Student: A tryptophan on a helix stands out in the binding site of our target, a PqqD family protein. The binder is an antibody Fv, with VH and VL each numbered sequentially.

Target: MREDEEMWTRVRPVSGVTGSVGAGGTLELRRDATGARWTGGASAAAMWIALQQHGWRLDATAIDLGRAWGMDPLLVRVALGRWVDELLEQGVVEDASEPCLRNNPPGGLSEQS

Starting design: VH: QVQLVQSGAEVKKPGASVKVSCKAFGYTFTDYLMHWVRQAPGQGLEWVGWIDPENGETNYAQKFQGRVTMTRDTSISTAYMELSRLRSDDTAVYYCARESYPNFFLHYMSYWGQGTMVTVSS VL: DIQMTQSPSSVSASVGDRVTIACRASQSVLFDLNWYQQRPGKAPQLLIYAASRLKSGVPSRFSGSGSGTDFTLTINSLQPEDFATYYCQQSGSDPWTFGGGTKLEIK

Structure prediction before any mutation:
Amino acid sequence: MREDEEMWTRVRPVSGVTGSVGAGGTLELRRDATGARWTGGASAAAMWIALQQHGWRLDATAIDLGRAWGMDPLLVRVALGRWVDELLEQGVVEDASEPCLRNNPPGGLSEQS
Amino acid sequence: QVQLVQSGAEVKKPGASVKVSCKAFGYTFTDYLMHWVRQAPGQGLEWVGWIDPENGETNYAQKFQGRVTMTRDTSISTAYMELSRLRSDDTAVYYCARESYPNFFLHYMSYWGQGTMVTVSS
Amino acid sequence: DIQMTQSPSSVSASVGDRVTIACRASQSVLFDLNWYQQRPGKAPQLLIYAASRLKSGVPSRFSGSGSGTDFTLTINSLQPEDFATYYCQQSGSDPWTFGGGTKLEIK
């Protein structure tokens, strides 16, 4: 599961991306400049809201959702991380982990600011 | 006790329209989304869409966009689904199903009507 | 559209057996996966929501697991009343879609 993937600690929405939750409990994310849209169901909506509530920190979000859903928070953290990876790849969110003062990190993990 | 009661079976010719009703009992009709799902004979389930009875907002599967209209009458706690320009492959049992919508974190169809058979044949 | 693939399409088992039914989504639906039971001639009934949560009144011999794209329904200690067709259904993307169903036949 964690073989080649990085697990981000915190993200933030890219400027100009807005999220909304519709009457059906679904998530819509939209890039204002292009009109590009992404949609998700109830789990995605809950993850988006809980990320906002927890300062976009993945670990705290996963713990809170685990309690709310009656699920193992480690299982939730894996699912949240994969979803966030998709959002990162599509330019919906960006890495907002604490910047590391400039030295190249060892071992192939990277930190960005 | 929550119960959804649908209108009786319909036989239609190709090109016609059908309107199926679904009357809700035992809960506040406007508090929950109402879904429609169909099942062709011997086949699986296919989602058609939902209506929000509070405000009449709808959301249809793209396959049915332009042919389906969902409405409701809140005074008699009844939802309706109308399907137009019927084809033989619209032959199916049509179900209404109530969502657990008041809690938007978890969505599923918790209570189902008994189904309405719509047969389209020439 | 998210395609839901169920396997097997049918299974025969004896009372007391453990049966596992698989459901795979073509794209991640996170935990937005439900399981329904449909007895012959009846409407479907919800068994499990949010991948693993049992609906009130559903016997504890039913369990669900999985997230993302791969999900399972497990029936422990199969009973005669479990003869039915089982459907997974995703609510993570419009349109909501169902698996093709798994018919459980009890020997």

How do they meet?

Tutor: Every structure and binding effect here is computed rather than measured. VL Phe31 lies against that tryptophan, target Trp69, along with Met71, Val76 and Ala79, while VL Arg53 hydrogen-bonds to the Trp69 backbone. VL Asp32 and Gly92 hydrogen-bond to the target's Gly41 to Ser43 stretch, and VL Leu30 covers target Ser43, Ala44, Met47 and Trp83. VH Trp50 meets target Gly24, VH Phe104 meets Val21 and Ile49, and VH His107 meets Ala42.

Student: Is a candidate with VH Tyr101 to Asn, VL Phe31 to Leu and VL Arg53 to Glu harmful or helpful?

Tutor: Very harmful, the prediction suggests. No reliable pose emerges, so any explanation is inference. Leucine offers the hydrophobic patch around target Trp69 less surface, and a glutamate side chain cannot donate arginine's hydrogen bond. VH Tyr101 has no stable contact to lose, though its mutation may contribute too.

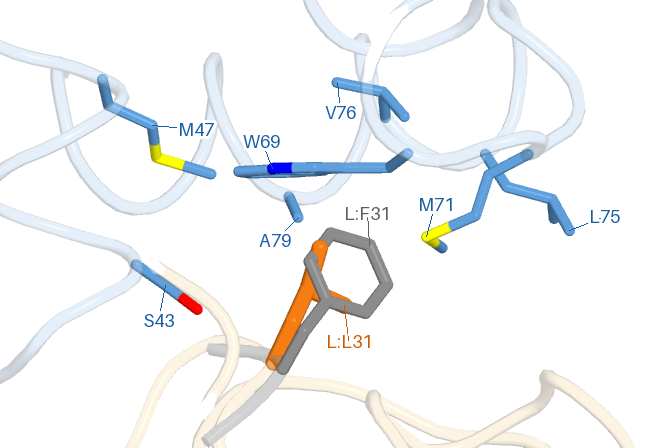
VL Phe31 to Leu near target Trp69, Met71 and Val76, with the old side chain gray, the new orange and the target's residues blue. Dashes in these pictures mark polar contacts in a single prediction; a bond that most other predictions lack is treated as absent in the text.

Student: Does the antibody bind better with VH Glu57 to Val, VH His107 to Ser and VL Phe31 to Trp?

Tutor: No, predicted binding is worse, and the pose is uncertain. In the parent sequence, VH Glu57 only grazes target Ala23. Serine may give up the histidine's packing on target Ala42, and tryptophan may be too bulky for the phenylalanine's place, but the effects cannot be separated.

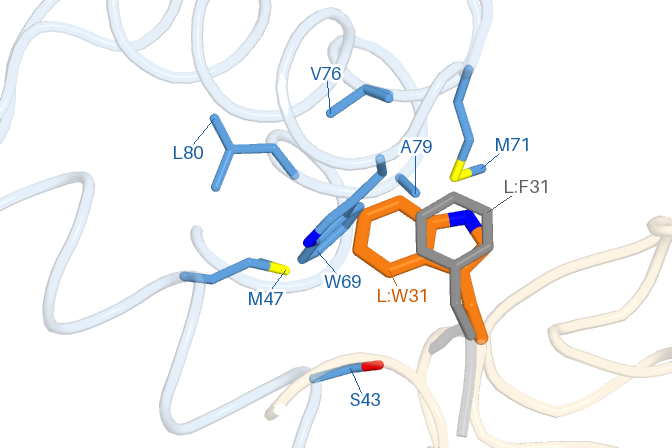
VL Phe31 to Trp among target Met47, Trp69, Met71 and Ala79.

Student: Which way does binding move with VH Leu33 to Asn?

Tutor: Downward, by prediction. The leucine just brushes target Ala23 and Gly24, and the candidate cannot be placed confidently. Such light contact does little to explain the loss; perhaps leucine supports the neighbouring antibody loops.

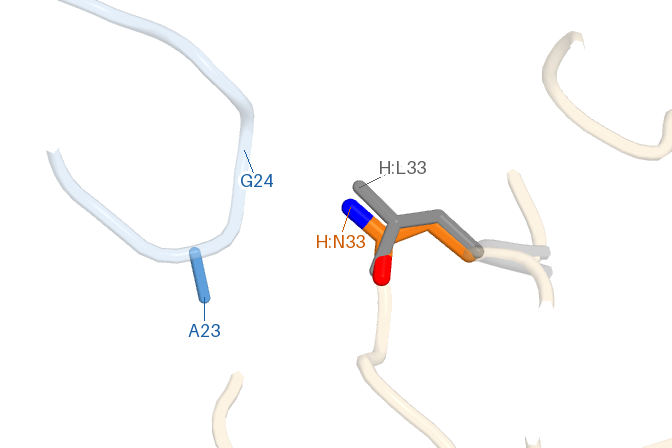
VH Leu33 to Asn, overlaid beside target Ala23 and Gly24.

Student: Do VL Asp32 to Gln, Arg53 to Trp and Ser91 to Tyr help or harm?

Tutor: They do great harm to predicted binding, leaving no dependable pose. VL Asp32 hydrogen-bonds to the backbone of target Ala42 and Ser43 and to the serine's side chain. A short carboxylate suits such a helix start, where backbone amides are exposed, and glutamine probably fits less well. Tryptophan may also forfeit the bond to target Trp69, while tyrosine may crowd target Gly41 and Ala42, which VL Ser91 skims.

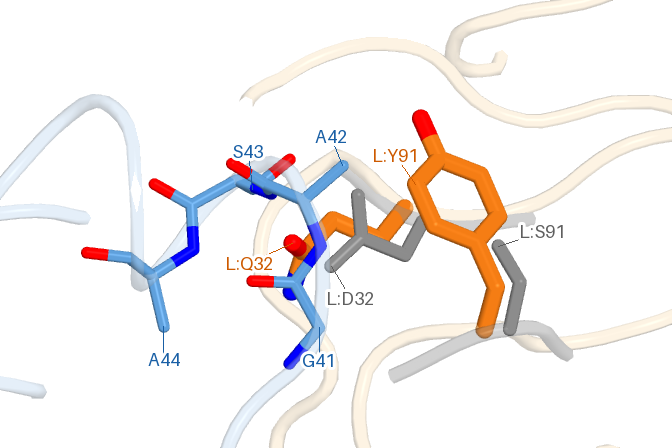
VL Asp32 to Gln and Ser91 to Tyr, overlaid at target Gly41 through Ala44.

Student: Is binding better with VH Tyr101 to Arg, VL Asp32 to Pro and VL Arg53 to Ser?

Tutor: No, it is expected to be far worse, with the new contacts unresolved. Proline cannot reproduce the aspartate's hydrogen bonds, and serine is probably too short to reach the backbone of target Trp69.

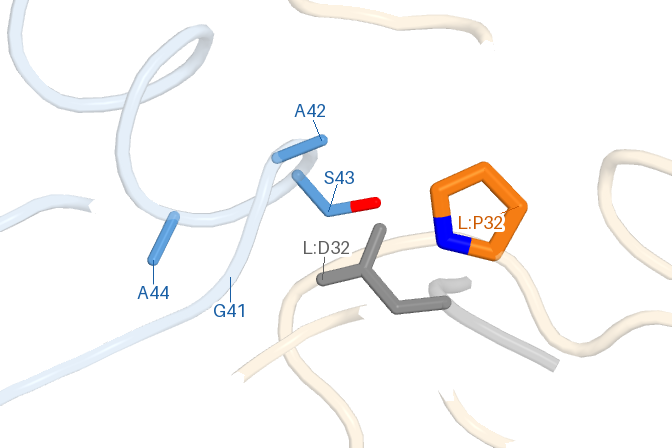
VL Asp32 to Pro, superimposed near target Ala42 and Ser43.

Student: What is the direction for VH Tyr101 to Ile, VH Phe104 to Thr and VL Asp32 to Thr?

Tutor: Steeply downward in the prediction, again without a trustworthy pose. Threonine offers target Val21 and Ile49 less hydrophobic surface than phenylalanine does, and it lacks aspartate's charge for the helix start. Either could matter.

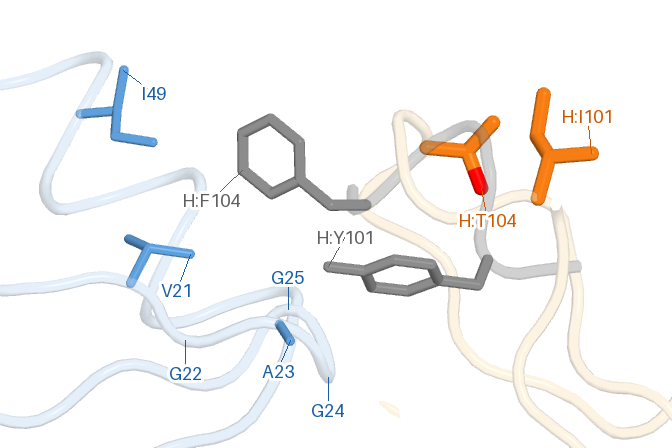
VH Phe104 to Thr and Tyr101 to Ile, overlaid with target Val21 through Gly25 and Ile49.

Student: Is VH Tyr101 to Val alone harmful or helpful?

Tutor: Helpful, apparently: predicted binding improves, and this candidate becomes the parent sequence. Neither residue holds a lasting contact with the target, so direct contacts don't explain it. Valine may alter how the third VH binding loop sits.

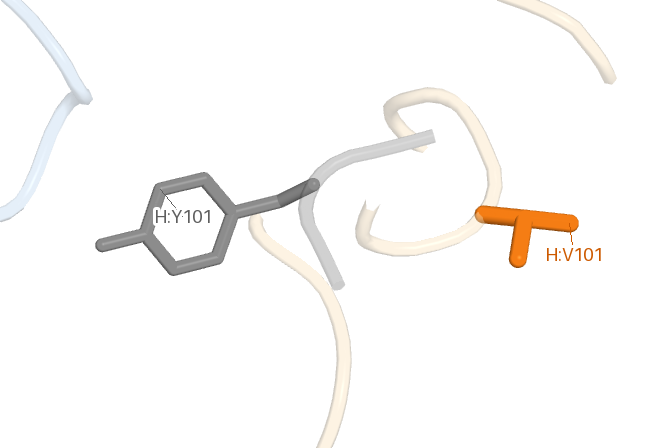
VH Tyr101 to Val, overlaid, with no target residue close enough to draw.

Student: Does it bind better with VH Asp52 to Glu?

Tutor: No, about the same in the model, so the mutation is dropped. Aspartate has no regular contact, and the longer glutamate just reaches target Ala23, seemingly too lightly to matter.

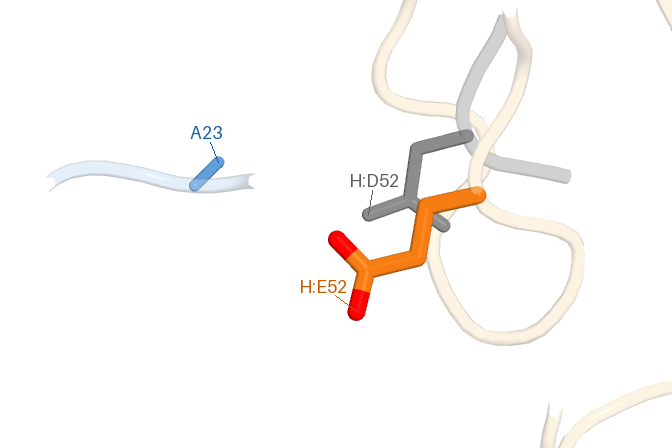
VH Asp52 to Glu beside target Ala23.

Student: And which way for VH Asp52 to Glu, Val101 to Tyr and Phe104 to Lys together?

Tutor: There is no clear predicted change, and the parent sequence stays. Its VH Phe104 now rests on target Ala46, whereas the lysine only skims target Val21, Gly25 and Ala42. VH Glu52 again grazes target Ala23, and VH Tyr101 finds no steady partner. Since restoring tyrosine should cost something, the other mutations may compensate.

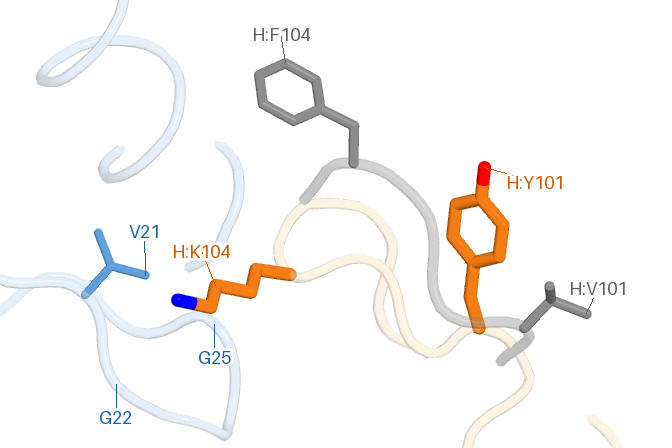
VH Phe104 to Lys and Val101 to Tyr, overlaid with target Val21, Gly22 and Gly25.

Student: Are VL Ser28 to Gln, Phe31 to Asn and Asp32 to Trp harmful or helpful?

Tutor: Severely harmful, as computed, and the pose is undetermined. VL Ser28 merely brushes target Glu86. The likelier causes are putting polar asparagine against target Met47, Trp69 and Met71, and replacing the carboxylate at target Ala42 and Ser43 with a large ring.

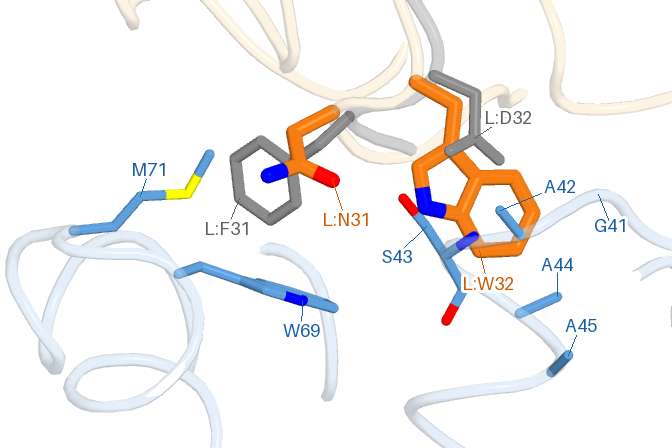
VL Asp32 to Trp and Phe31 to Asn, superimposed near target Ala42, Ser43, Trp69 and Met71.

Student: Is binding better with VH Tyr32 to His, Pro102 to Asp and Phe104 to Lys?

Tutor: Yes, far better by prediction, and all three enter the parent sequence. Where phenylalanine meets target Ala46, lysine instead lies against target Ala68 and Trp69, and its backbone hydrogen-bonds to Trp69. Lysine's long hydrocarbon stem suits an aromatic neighbour. VH positions 32 and 102 have no stable target contact before or after. The earlier candidate with this lysine lacks these contacts, so removing proline may let the loop rearrange, but no single mutation can take the credit.

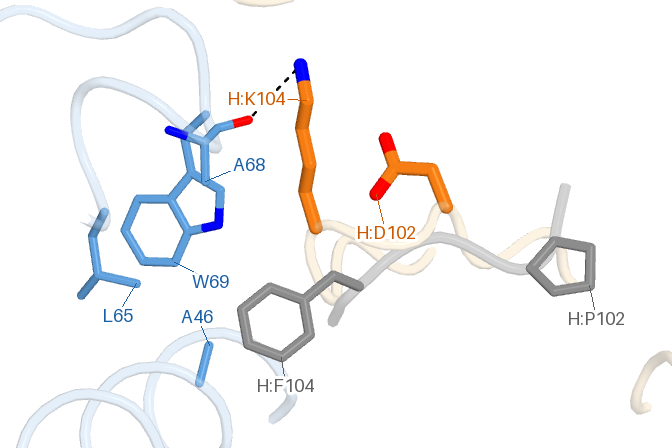
VH Phe104 to Lys and Pro102 to Asp with target Ala46, Leu65, Ala68 and Trp69.

Student: Where does binding go with VH Lys104 to Arg, VL Phe31 to Tyr and VL Gly92 to Arg?

Tutor: Sharply downward in the model, with no credible pose. VL Gly92 bonds backbone to backbone with target Gly41, a close approach that arginine could obstruct. Tyrosine brings a hydroxyl to the hydrophobic patch, and VH Arg104 may disturb the fit at target Ala68 and Trp69.

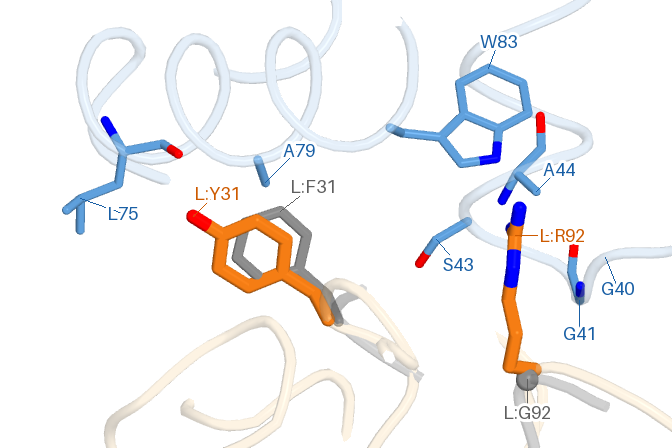
VL Phe31 to Tyr and Gly92 to Arg, overlaid near target Gly40, Gly41, Ala79 and Trp83.

Student: Does VH Asn103 to Ala harm or help?

Tutor: It helps predicted binding and is carried forward. Neither side chain steadily touches the target, but VL Asp32 gains packing against target Gly41. The benefit is presumably indirect, perhaps through loop shape.

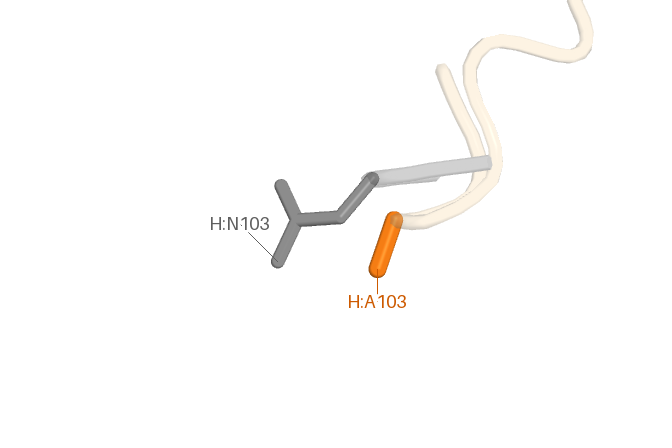
VH Asn103 to Ala, with no target residue near enough to show.

Student: Does the antibody bind better with VL Leu30 to His?

Tutor: No, it is predicted to bind worse, so leucine stays. Histidine keeps target Ala44 and Trp83 and trades Ser43 for Met47. Although VH His107 gains target Gly24, VL Phe31 loses target Met47, and VL Arg53 loses its bond to target Trp69. The more polar ring may shift the surrounding fit.

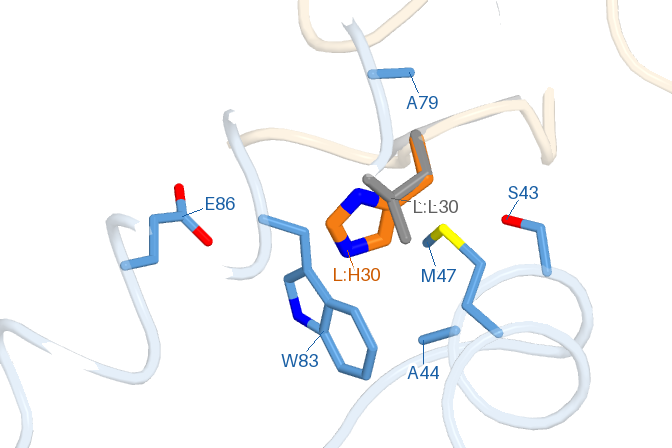
VL Leu30 to His among target Ser43, Ala44, Met47 and Trp83.

Student: Which design comes out best overall?

Tutor: The one carrying VH Tyr32 to His, Tyr101 to Val, Pro102 to Asp, Asn103 to Ala and Phe104 to Lys, with VL unchanged. Its interface is confidently modelled, and its predicted binding is far better than the starting design's.

Final design: VH: QVQLVQSGAEVKKPGASVKVSCKAFGYTFTDHLMHWVRQAPGQGLEWVGWIDPENGETNYAQKFQGRVTMTRDTSISTAYMELSRLRSDDTAVYYCARESVDAKFLHYMSYWGQGTMVTVSS VL: DIQMTQSPSSVSASVGDRVTIACRASQSVLFDLNWYQQRPGKAPQLLIYAASRLKSGVPSRFSGSGSGTDFTLTINSLQPEDFATYYCQQSGSDPWTFGGGTKLEIK

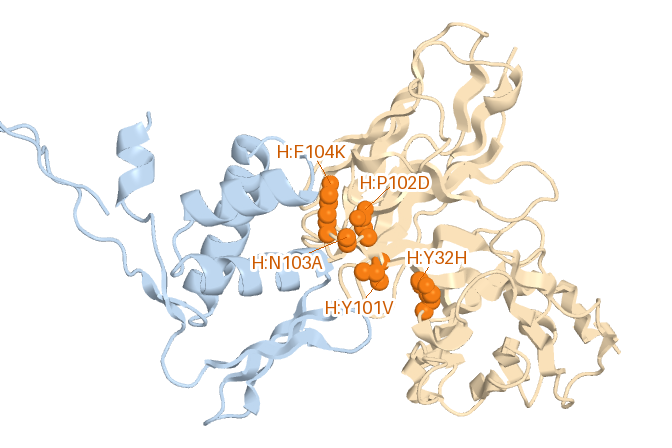
The whole final complex, with the target pale blue, the binder pale orange and side chains that differ from the start as orange spheres.

Student: So what does this target want from a binder?

Tutor: The predictions favor a short carboxylate at VL 32 for target Ala42 and Ser43, phenylalanine at VL 31 for the Met47, Trp69 and Met71 patch, and leucine at VL 30 beside target Trp83. They also favor keeping VL Gly92 against target Gly41 and VL Arg53 as a donor to the Trp69 backbone. Every candidate altering these residues fares worse, though only VL Leu30 is tested alone.

In VH, they favor Lys104 and Leu106 against target Trp69 and His107 on target Ala42. Residues with little or no contact count too: VH Leu33, Val101 and Ala103 each beat a more polar alternative. They argue against adding bulk near target Gly41 to Ser43, removing the hydrogen bonds there, or putting polar groups on the hydrophobic surface under VL Leu30 and Phe31.